A binder for this site has to handle grease and charge at once. The target surface offers exposed aromatics, Trp45, Phe47, Phe53 and Phe125, which reward close packing. Among them sit the acids Glu48, Asp97 and Asp99 and the bases Arg94, Arg119 and Arg123, which penalize a side chain of the wrong charge or one that buries them unpaired.

The target is 2-amino-4-hydroxy-6-hydroxymethyldihydropteridine pyrophosphokinase from Bacteroidia, an enzyme of folate biosynthesis. The binder is a nanobody. Structures and outcomes alike are computed here; nothing has been tested at the bench.

Target sequence: MARALVLLGGNEAKTRRLIELAVEKIDLEIGNIVRRSSLYESAPWGFESDSNFLNCVIEVYIENIEPQSLLNKVLGIEKELGRKRQAAGGYLSRPIDIDILFIDNMVIETEKLRLPHPRLHLRRFTLLPLNEYWSDWYHPVLGKTLSELLNECEDRGFVQRLA

Starting nanobody: QVQLQESGGGLVQAGGSLRLSCAASGTISRFYAIGWYRQAPGKERELVAGIFGDGSIKYADSVKSRFTISRDNAKNTVYLQMNSLKPEDTAVYYCAAQLTRREFGLYWGQGTQVTVSS

Predicted complex (target, then binder):
Amino acid sequence: MARALVLLGGNEAKTRRLIELAVEKIDLEIGNIVRRSSLYESAPWGFESDSNFLNCVIEVYIENIEPQSLLNKVLGIEKELGRKRQAAGGYLSRPIDIDILFIDNMVIETEKLRLPHPRLHLRRFTLLPLNEYWSDWYHPVLGKTLSELLNECEDRGFVQRLA
Amino acid sequence: QVQLQESGGGLVQAGGSLRLSCAASGTISRFYAIGWYRQAPGKERELVAGIFGDGSIKYADSVKSRFTISRDNAKNTVYLQMNSLKPEDTAVYYCAAQLTRREFGLYWGQGTQVTVSS
């Protein structure tokens, strides 16, 4: 049995519903959902300016883990929950994002998969939901707990837990 | 994982024009957005213009009608045509890419200096 921490999120009106559907598909196709954080709302940033993001973290127990297979299944769920349309210029709209943050203490650095997620420690929208239940979880590369990473995070962006 | 290379900066008199280019490693039509930020001395980096994967465009109010962003997907290049330049447009201009809508950080070029003399 392996424990995976997975980030689910989006910035559309239907994001809450899509998160529920993603949780259901993960439970059916990947492994048992053991724990789930609250939803957290955060400000848009970068080129995006219109809608706040919603994110949550789930813990999934997976038998006979194969990391590349997990990535392929996650990508498949993202595609299935997105509307199948071709955007002008080749960009495919993806209304839900599913990111693998950790699989146990695995360190993987391939072209297609990086674990732990190489940038998870940079943003409060990731670290706050992680700290709801997994504050003592150890980051095998950075050598710190998720609580320590949150305390030193320089991101000042708005993030609020929702009921 | 994305490299961005700006060119076209320089010194120009007020009222003049410059065209910036940014060559990207990767297929820019698959990016969520690509465009330009600028940073004047002593100020924070600010959005100038962006073009989204679906072709929609966004400008900062201060440059609207004077600047035009465009892209050439075959060359993986984005351009900023800057007309009617003012001294307050003086800044380092950075190409920036956002690969996904939820992004942990933008990818940045090295920057190109634009100086507008009065």
């Amino acid at each position: 049995m392996a424990r995976a921490l997975v980030l689910l999120g989006g910035n559309e009106a239907k994001t809450r519903r899509l998160i529920e559907l993603a949780v259901e598909k993960i439970d059916l196709e990947i492994g048992n959902i053991v724990r789930r954080s609250s939803l957290y709302e955060s400000a848009p940033w970068g080129f995006e300016s219109d809608s706040n993001f919603l994110n949550c973290v789930i813990e999934v127990y997976i038998e006979n883990i194969e990391p590349q297979s997990l990535l392929n299944k996650v990508l498949g769920i993202e595609k299935e929950l997105g509307r199948k349309r071709q955007a002008a210029g080749g960009y495919l709209s993806r209304p839900i994002d599913i990111d693998i943050l950790f699989i146990d203490n695995m360190v993987i650095e391939t072209e297609k998969l990086r674990l732990p997620h190489p940038r998870l420690h940079l943003r409060r929208f990731t670290l706050l939901p992680l700290n709801e239940y997994w504050s003592d979880w150890y980051h095998p590369v950075l050598g710190k707990t998720l609580s320590e990473l949150l305390n030193e995070c320089e991101d000042r962006g708005f993030v609020q837990r929702l009921a | 994982q994305v490299q961005l290379q700006e060119s076209g900066g320089g010194l120009v008199q007020a009222g003049g024009s410059l065209r910036l280019s940014c060559a990207a490693s990767g297929t820019i039509s698959r990016f969520y957005a690509i465009g330009w930020y600028r940073q004047a001395p002593g100020k924070e980096r600010e959005l100038v213009a962006g073009i989204f994967g679906d072709g929609s465009i966004k400008y900062a109010d201060s440059v609207k009608s004077r600047f035009t962003i465009s892209r050439d997907n075959a060359k993986n290049t984005v351009y900023l045509q800057m007309n009617s330049l003012k001294p307050e447009d003086t800044a380092v201009y950075y190409c920036a890419a956002q690969l996904t809508r939820r992004e942990f950080g933008l990818y940045w070029g090295q920057g190109t200096q634009v100086t507008v003399s009065s």

Numbering is sequential along each chain, not an antibody scheme. In the starting model, the binder's CDR3 does most of the work. Arg101 pairs with the target's Glu12, Arg102 with Asp99, and Glu103 with Arg119, while Phe104 packs among His117, Leu120 and Phe125. Ala33, Leu47 and Phe52 of the binder lie against Phe47. Each candidate below is compared with the parent, meaning the best design so far.

## Candidate 1: Arg30, Tyr32 and Asp54

The mutations are glycine in place of Arg30, arginine in place of Tyr32 and tyrosine in place of Asp54. In the parent, Tyr32 hydrogen-bonds to the target's Glu48 and packs on Glu48 and Tyr91. Arg30 and Asp54 only graze the surface near Tyr91.

This candidate is a far poorer predicted binder, so the parent stays. The model finds no reliable placement, leaving no new contacts to read. Losing the Tyr32 ring may contribute, but three mutations arrive together and none can be singled out.

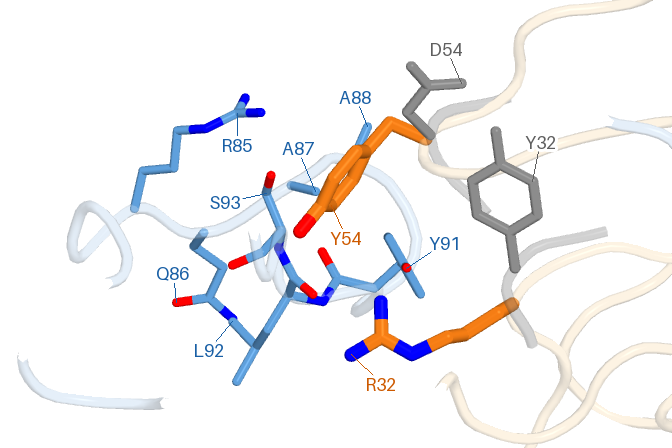
Arginine in place of Tyr32 and tyrosine in place of Asp54, laid onto the parent's pose near Tyr91 and Leu92 of the target (old side chains gray, new ones orange, target residues blue). The close-ups each come from a single predicted structure, whose polar contacts are dashed; the text follows the consensus of the predictions, so the two can differ.

## Candidate 2: Ala33, Gly35 and Phe104

Here phenylalanine takes the place of Ala33, tyrosine that of Gly35 and tryptophan that of Phe104. Ala33 packs on the target's Phe47, with Gly35 just within reach of it. Phe104 is buried among Leu7, His117, Arg119, Leu120, Arg123, Phe125 and Thr126.

In silico, the candidate underperforms the parent by a wide margin and is dropped. No dependable interface emerges. All three side chains grow, so crowding is a reasonable inference, though its location is unknown.

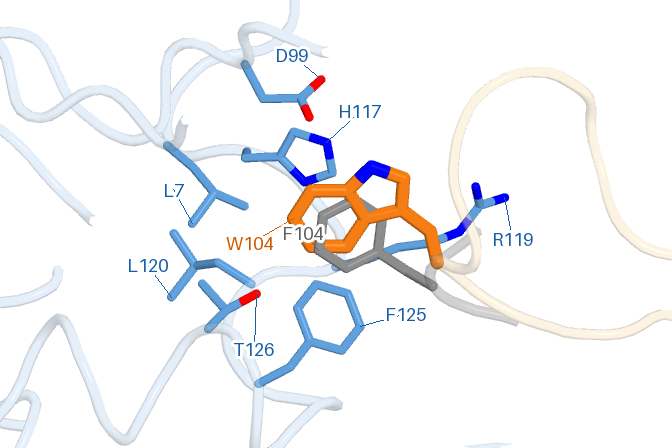
Tryptophan in place of Phe104, with Leu7, His117, Leu120 and Phe125 among the target residues drawn.

## Candidate 3: Leu99 and Glu103

The mutations are glycine in place of Leu99 and isoleucine in place of Glu103. Leu99 has no steady contact with the target. Glu103 forms a salt bridge with Arg119, packs on Trp45 and hydrogen-bonds to it through its backbone.

The pair is predicted to bind better, and both mutations carry forward into a new parent. Ile103 now packs on His117, Arg119 and Phe125, and its backbone hydrogen-bonds to Arg123. The whole pose shifts: Arg101 gains salt bridges with Glu78 and Asp99, while Tyr32 loses its hydrogen bond to Glu48. An apolar side chain plausibly suits the new spot beside Phe125, but the contribution of Gly99 is not separated.

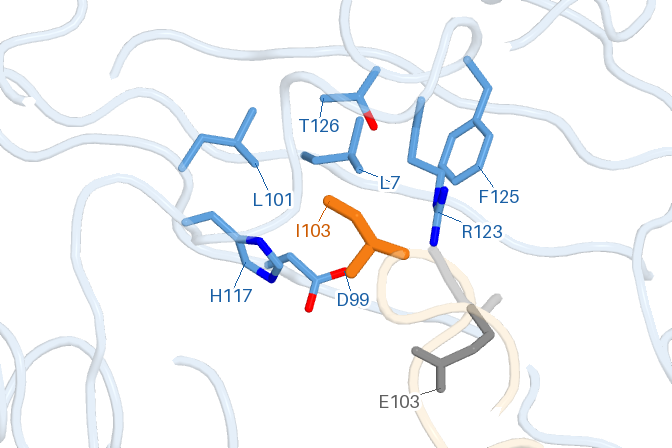
Isoleucine in place of Glu103, with His117, Arg123 and Phe125 among the target residues drawn.

## Candidate 4: Ile103 and Leu106

Aspartate replaces Ile103, and proline replaces Leu106. Ile103 has the packing just described; Leu106 lies against the target's Trp45, Gly46 and Phe47.

The combination is computed to be highly unfavorable, and the parent is kept. The predicted complex loses its definition. Aspartate gives up the apolar surface that Ile103 sets against Phe125, which may matter; the effect of the proline cannot be told apart.

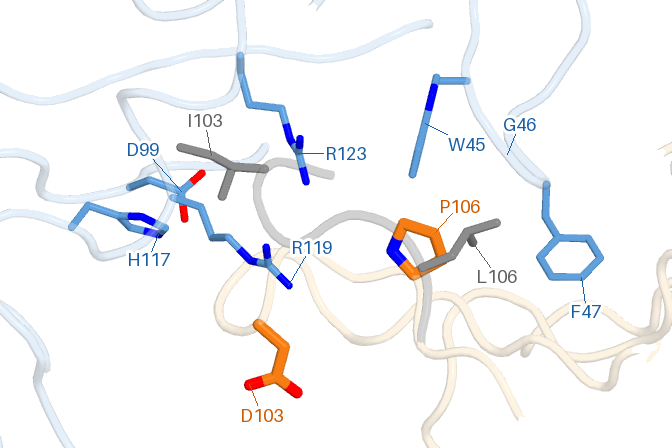
Aspartate in place of Ile103 and proline in place of Leu106, laid onto the parent's pose near Trp45, Phe47, His117 and Arg123 of the target.

## Candidate 5: Ala33 and Arg102

Valine goes in for Ala33 and tyrosine for Arg102. Ala33 still packs on Phe47. In the shifted pose, Arg102 forms a salt bridge with the target's Glu48, hydrogen-bonds to Ser42 and the backbone of Ala43, and packs on Phe53 and Phe125.

Together they are predicted to destabilize the complex severely, so neither is kept. There is no trustworthy new interface. Tyrosine carries no positive charge to pair with Glu48, a likely part of the loss, though valine may share the blame.

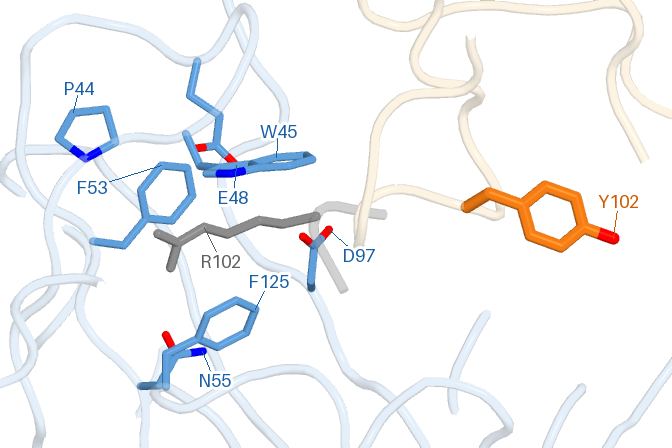
Tyrosine in place of Arg102, laid onto the parent's pose near Glu48, Phe53, Asn55 and Phe125 of the target.

## Candidate 6: Ala33 and Gly105

This one puts arginine in place of Ala33 and threonine in place of Gly105. Ala33 packs on Phe47, and Gly105 lightly brushes Trp45 and Arg123.

The result is a much worse predicted binder than the parent, which remains in place. The model offers no clear docking arrangement. Both positions hold very small residues and both replacements are bulkier, so lack of room is a fair guess for either.

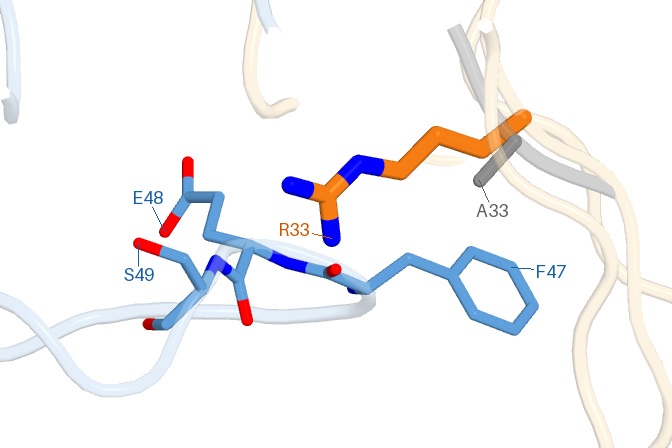
Arginine in place of Ala33, laid onto the parent's pose near Phe47, Glu48 and Ser49 of the target.

## Candidate 7: Gln98 and Ile103

Methionine replaces Gln98, and glutamate replaces Ile103. Gln98 packs on Phe47 and hydrogen-bonds to its backbone and to Glu48. Ile103 packs on His117, Arg119 and Phe125.

The parent survives easily, because this candidate is predicted to bind far worse. Its position on the target is left unresolved. Methionine cannot replace the side-chain hydrogen bonds of glutamine, and glutamate is a poor match for packing on Phe125; either could contribute.

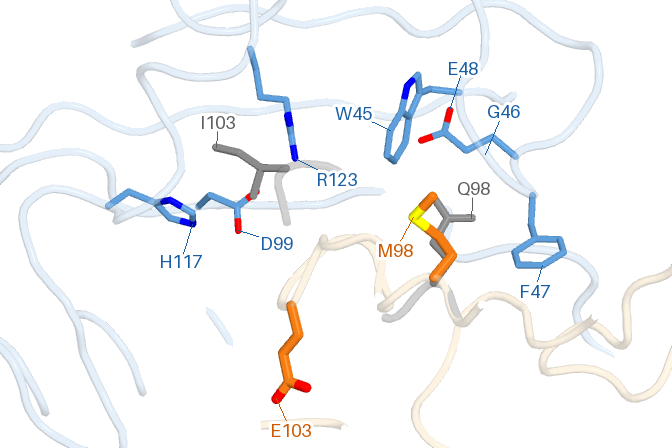
Glutamate in place of Ile103 and methionine in place of Gln98, laid onto the parent's pose near Trp45, Phe47, Glu48 and His117 of the target.

## Candidate 8: Asp54, Phe104 and Gly105

The mutations are isoleucine in place of Asp54, tyrosine in place of Phe104 and glutamate in place of Gly105. Asp54 now packs on the target's Tyr91. Phe104 packs on His117 and Arg119, with a backbone hydrogen bond to Arg123, and Gly105 touches its surroundings only lightly.

In silico it underperforms badly, and the parent does not change. No stable set of contacts comes out of the model. Tyrosine is a modest change from phenylalanine, so the contacts alone do not explain so large a drop.

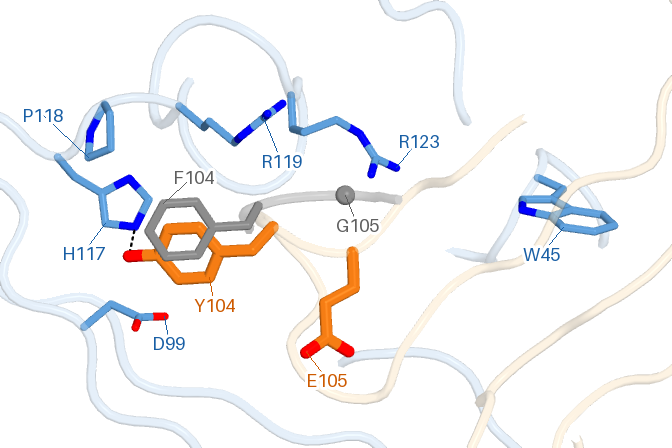
Tyrosine in place of Phe104 and glutamate in place of Gly105, with Trp45, His117, Arg119 and Arg123 among the target residues drawn.

## Candidate 9: Gly35, Thr100 and Ile103

Aspartate stands in for Gly35, serine for Thr100 and glutamate for Ile103. Gly35 is marginal to Phe47, and Thr100 is marginal to Arg94 and Asp97. Ile103 keeps its packing on His117, Arg119 and Phe125.

This trio is computed to be strongly unfavorable and goes no further. The binding mode cannot be assigned. Two new acids appear, one of them where Ile103 packs, and lost apolar contact there is a plausible factor.

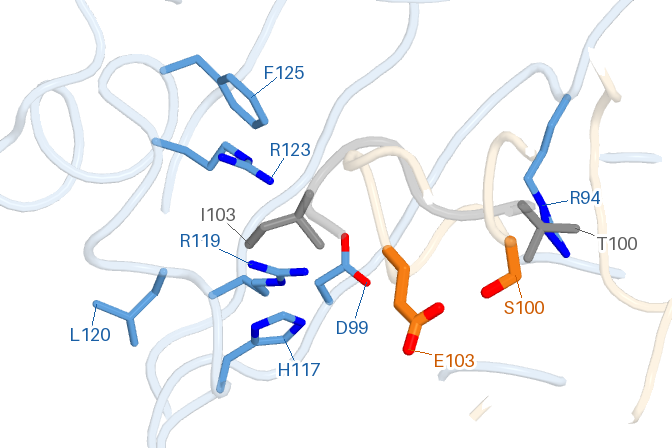
Glutamate in place of Ile103 and serine in place of Thr100, laid onto the parent's pose near Arg94, His117, Arg119 and Phe125 of the target.

## Candidate 10: Tyr32, Asp54 and Phe104

Leucine replaces Tyr32, glutamate replaces Asp54 and valine replaces Phe104. Tyr32 now has only light contact with a group that includes Phe47, Glu48 and Arg94. Asp54 packs on Tyr91, and Phe104 on His117 and Arg119.

Once more the parent holds, against a far poorer predicted binder. Nothing definite can be said about where the candidate sits. Two aromatic rings disappear at once, which may weaken the packing, but the mutations are not separated.

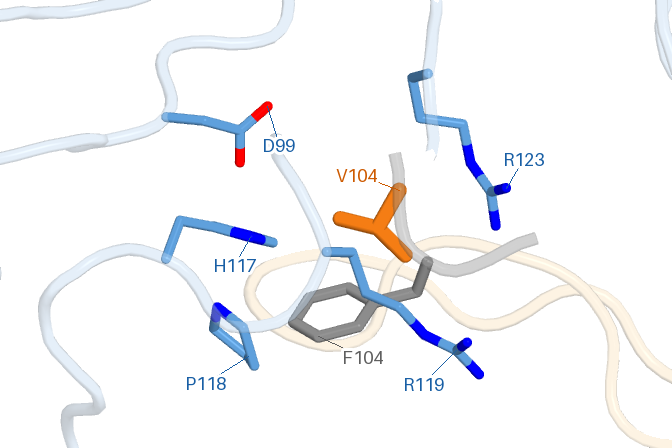
Valine in place of Phe104, laid onto the parent's pose near His117, Arg119 and Arg123 of the target.

## Candidate 11: Arg102 and Gly105

Tyrosine again replaces Arg102, this time with aspartate in place of Gly105. Arg102 holds the salt bridge with Glu48 and the hydrogen bonds to Ser42 and Ala43; Gly105 makes only slight contact with Trp45 and Arg123.

The candidate is predicted to destabilize the complex by a large margin, and the parent remains. The modelled arrangement is too uncertain to interpret. Loss of the positive charge opposite Glu48 again fits, without proving that it is the cause.

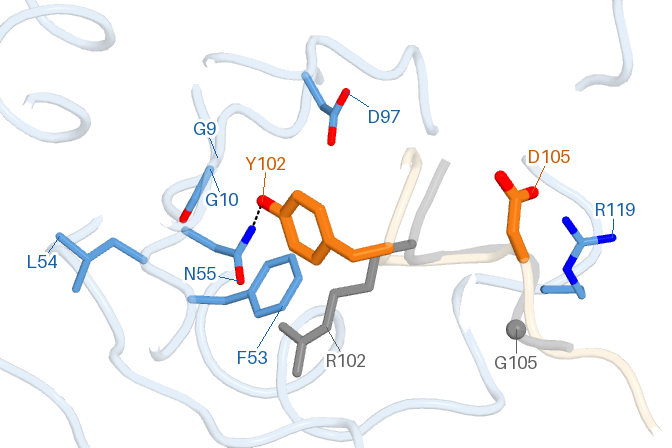
Tyrosine in place of Arg102 and aspartate in place of Gly105, with Phe53, Asn55, Asp97 and Arg119 among the target residues drawn.

## Candidate 12: Phe52 and Thr100

Leucine replaces Phe52, which packs on the target's Phe47, and tyrosine replaces Thr100, which barely reaches Arg94 and Asp97.

The candidate is predicted to bind about as well as the parent, so the parent is retained. Leu52 loses steady contact, while Tyr100 packs on Tyr91 and Arg94, hydrogen-bonds to the backbone of Tyr91, and makes a backbone hydrogen bond to Arg94. The new contacts may offset the lost one.

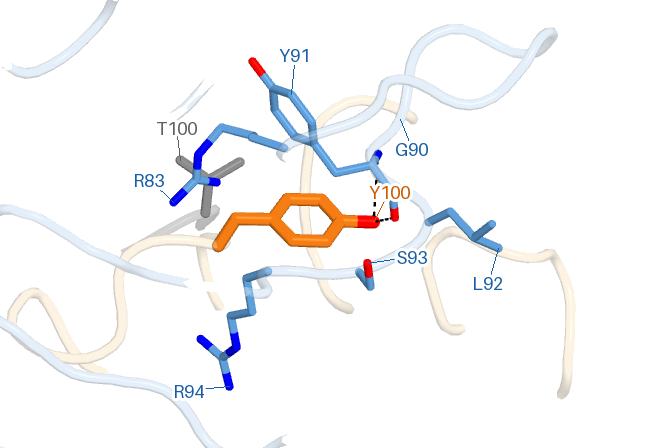
Tyrosine in place of Thr100, with Tyr91, Leu92 and Arg94 among the target residues drawn.

## Candidate 13: Gly35, Ser56 and Gly105

Three small changes come together: serine in place of Gly35, asparagine in place of Ser56 and alanine in place of Gly105. Gly35 and Gly105 have only slight contacts, and Ser56 has no steady one.

Small as they look, they make a much poorer predicted binder, and none is kept. The model fails to fix the binder on the surface. The contacts do not explain this. Glycine's flexibility may be needed at one or both sites, but that is conjecture.

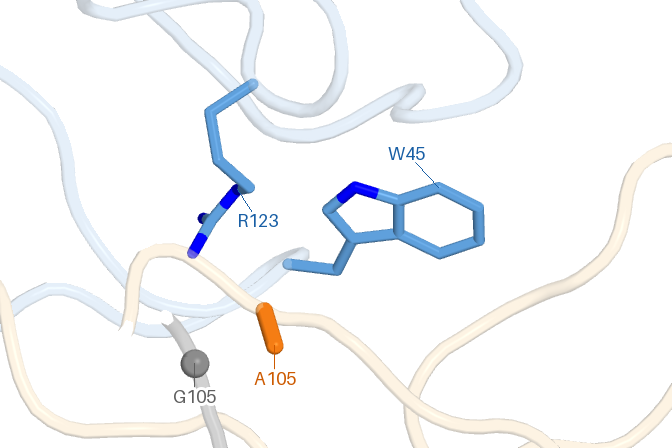
Alanine in place of Gly105, near Trp45 and Arg123 of the target.

## Candidate 14: Ile34 and Ile103

Methionine replaces Ile34, which sits at the fringe of Phe47, and glutamate replaces Ile103, which packs on His117, Arg119 and Phe125.

It is predicted to bind far worse than the parent, which stays. No credible interface forms. Methionine for isoleucine is a mild, apolar swap, so the charge brought to position 103 is the more natural suspect, though not an isolated one.

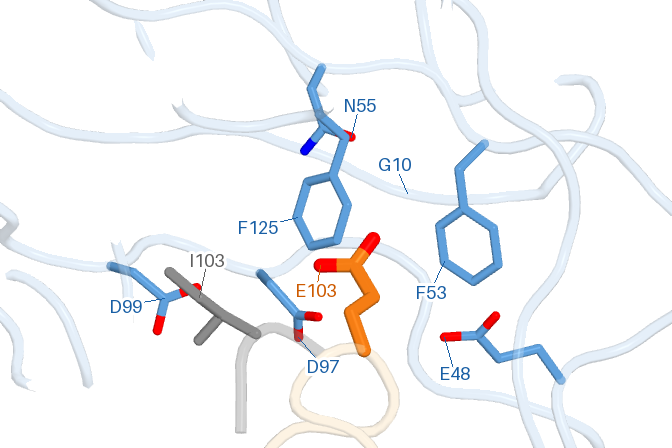
Glutamate in place of Ile103, laid onto the parent's pose, with Glu48, Phe53, Asp99 and Phe125 among the target residues drawn.

## Candidate 15: Thr100, Phe104 and Leu106

The mutations are proline in place of Thr100, glutamate in place of Phe104 and proline in place of Leu106. Thr100 has little contact, Phe104 packs on His117 and Arg119, and Leu106 packs on Trp45, Gly46 and Phe47.

The trio outperforms the parent in silico by a large margin, and all three mutations carry forward. Pro100 packs on Tyr91, and its backbone hydrogen-bonds to Arg83. Pro106 packs on Trp45 and Arg123, with a backbone hydrogen bond to Arg119. Glu104 touches Arg119 only lightly. Gln98 and Tyr37 both gain contact with Trp45. Better engagement of Trp45 may help, but the gain belongs to the set.

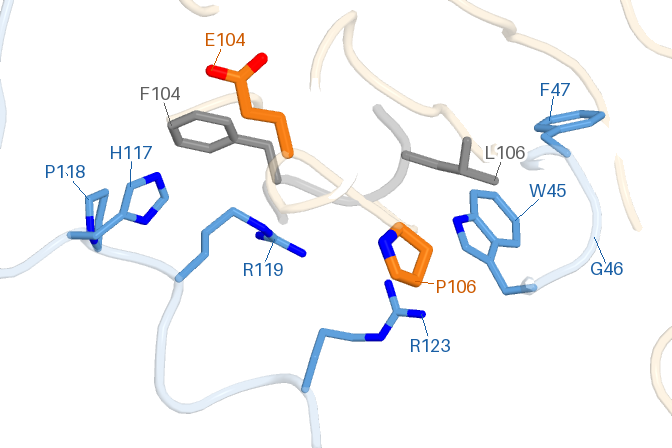
Proline in place of Leu106 and glutamate in place of Phe104, with Trp45, Phe47, Arg119 and Arg123 among the target residues drawn.

## Candidate 16: Ile34, Phe52 and Pro100

Leucine replaces Ile34, lysine replaces Phe52 and isoleucine replaces Pro100. Ile34 is peripheral to Phe47, Phe52 packs on it, and Pro100 has the contacts with Tyr91 and Arg83 described above.

This is a better predicted binder, and its three mutations join the parent. Lys52 still packs on Phe47, adds Glu48 and forms a salt bridge with Asp50. Ile100 is left with only a light touch on Arg94, and Leu34 behaves much as Ile34 did. The new charge pairing at Lys52 is the likeliest help, although the three are not tested apart.

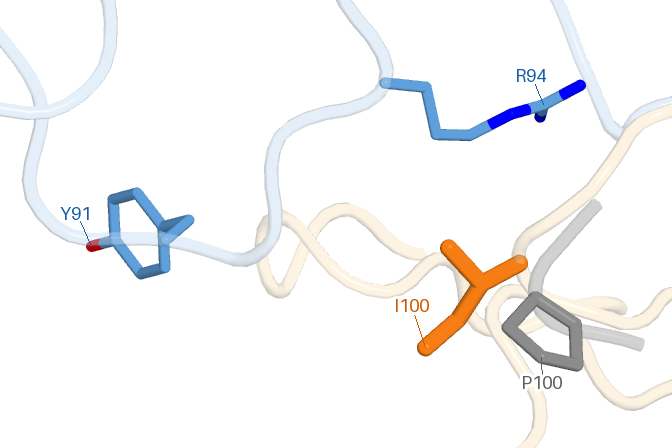
Isoleucine in place of Pro100, near Tyr91 and Arg94 of the target.

## Candidate 17: Gln98 and Ile103 on the new parent

Methionine in place of Gln98 and glutamate in place of Ile103 return, now in a changed setting. Gln98 hydrogen-bonds to Trp45 and packs on Trp45 and Glu48. Ile103 packs on His117, and its backbone hydrogen-bonds to Arg119.

The pair is again computed to be far less favorable than the parent, which stands. The predicted complex cannot be pinned down. Methionine lacks the polar group that glutamine offers Trp45, a plausible part of the loss.

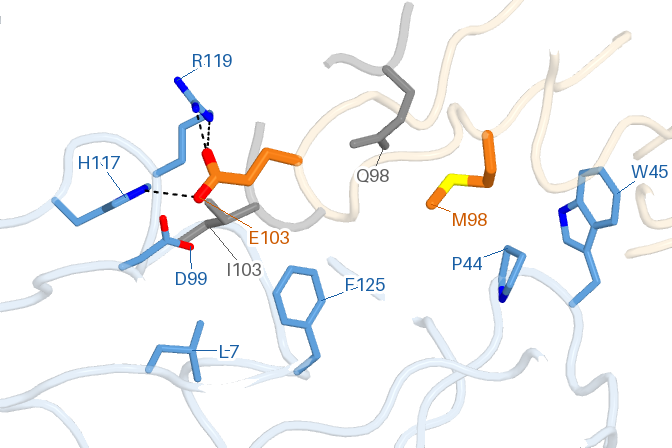
Glutamate in place of Ile103 and methionine in place of Gln98, with Trp45, His117, Arg119 and Phe125 among the target residues drawn.

## The best design and what this target wants

The best design overall is the parent that candidate 17 fails to displace. Relative to the start it carries Leu34, Lys52, Gly99, Ile100, Ile103, Glu104 and Pro106, and it is a far better predicted binder.

Best nanobody: QVQLQESGGGLVQAGGSLRLSCAASGTISRFYALGWYRQAPGKERELVAGIKGDGSIKYADSVKSRFTISRDNAKNTVYLQMNSLKPEDTAVYYCAAQGIRRIEGPYWGQGTQVTVSS

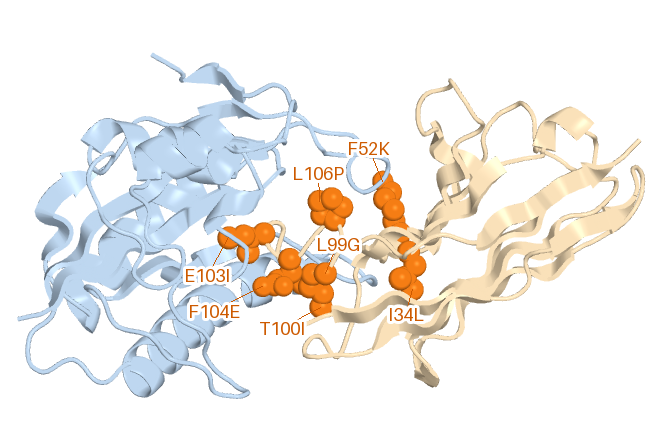
The whole final complex, with the target pale blue, the binder pale orange and the side chains that differ from the start shown as orange spheres.

The predictions favor a binder that covers the aromatic pair Trp45 and Phe47 while answering the charges around it. In the final model, Ala33, Tyr37, Leu47 and Lys52 meet Phe47, while Gln98, Pro106 and Trp108 meet Trp45. Position 52 seems to want reach plus a positive charge, for Phe47 and Asp50 together.

Two arginines anchor CDR3. Arg101 pairs with Glu78 and Asp99. Arg102 hydrogen-bonds to Ser42 and Asn55 and packs on Phe53 and Phe125. Tyrosine at position 102 fails in both candidates that carry it, always with a partner mutation, so keeping arginine is the safer choice.

Position 103 favors an apolar side chain beside His117. Once isoleucine is there, every candidate that returns an acid does far worse, though never as a single change. Gln98 looks worth keeping for its polar contact with Trp45, but methionine is only ever tried alongside an acid at 103.

Small residues are favored at 33, 35 and 105: every replacement there sits in a candidate that fails badly, again always in company. Position 104 is less clear. Tryptophan, tyrosine and valine appear in failures and glutamate in a success, so aromatic bulk is not essential there. Proline at 106 appears in one failure and one large gain, so its partners matter. Position 100 tolerates tyrosine, proline and isoleucine in suitable company.

What to avoid, on these predictions, is acid at 103, loss of the positive charge at 102, and added bulk at the small positions near Phe47 and Trp45.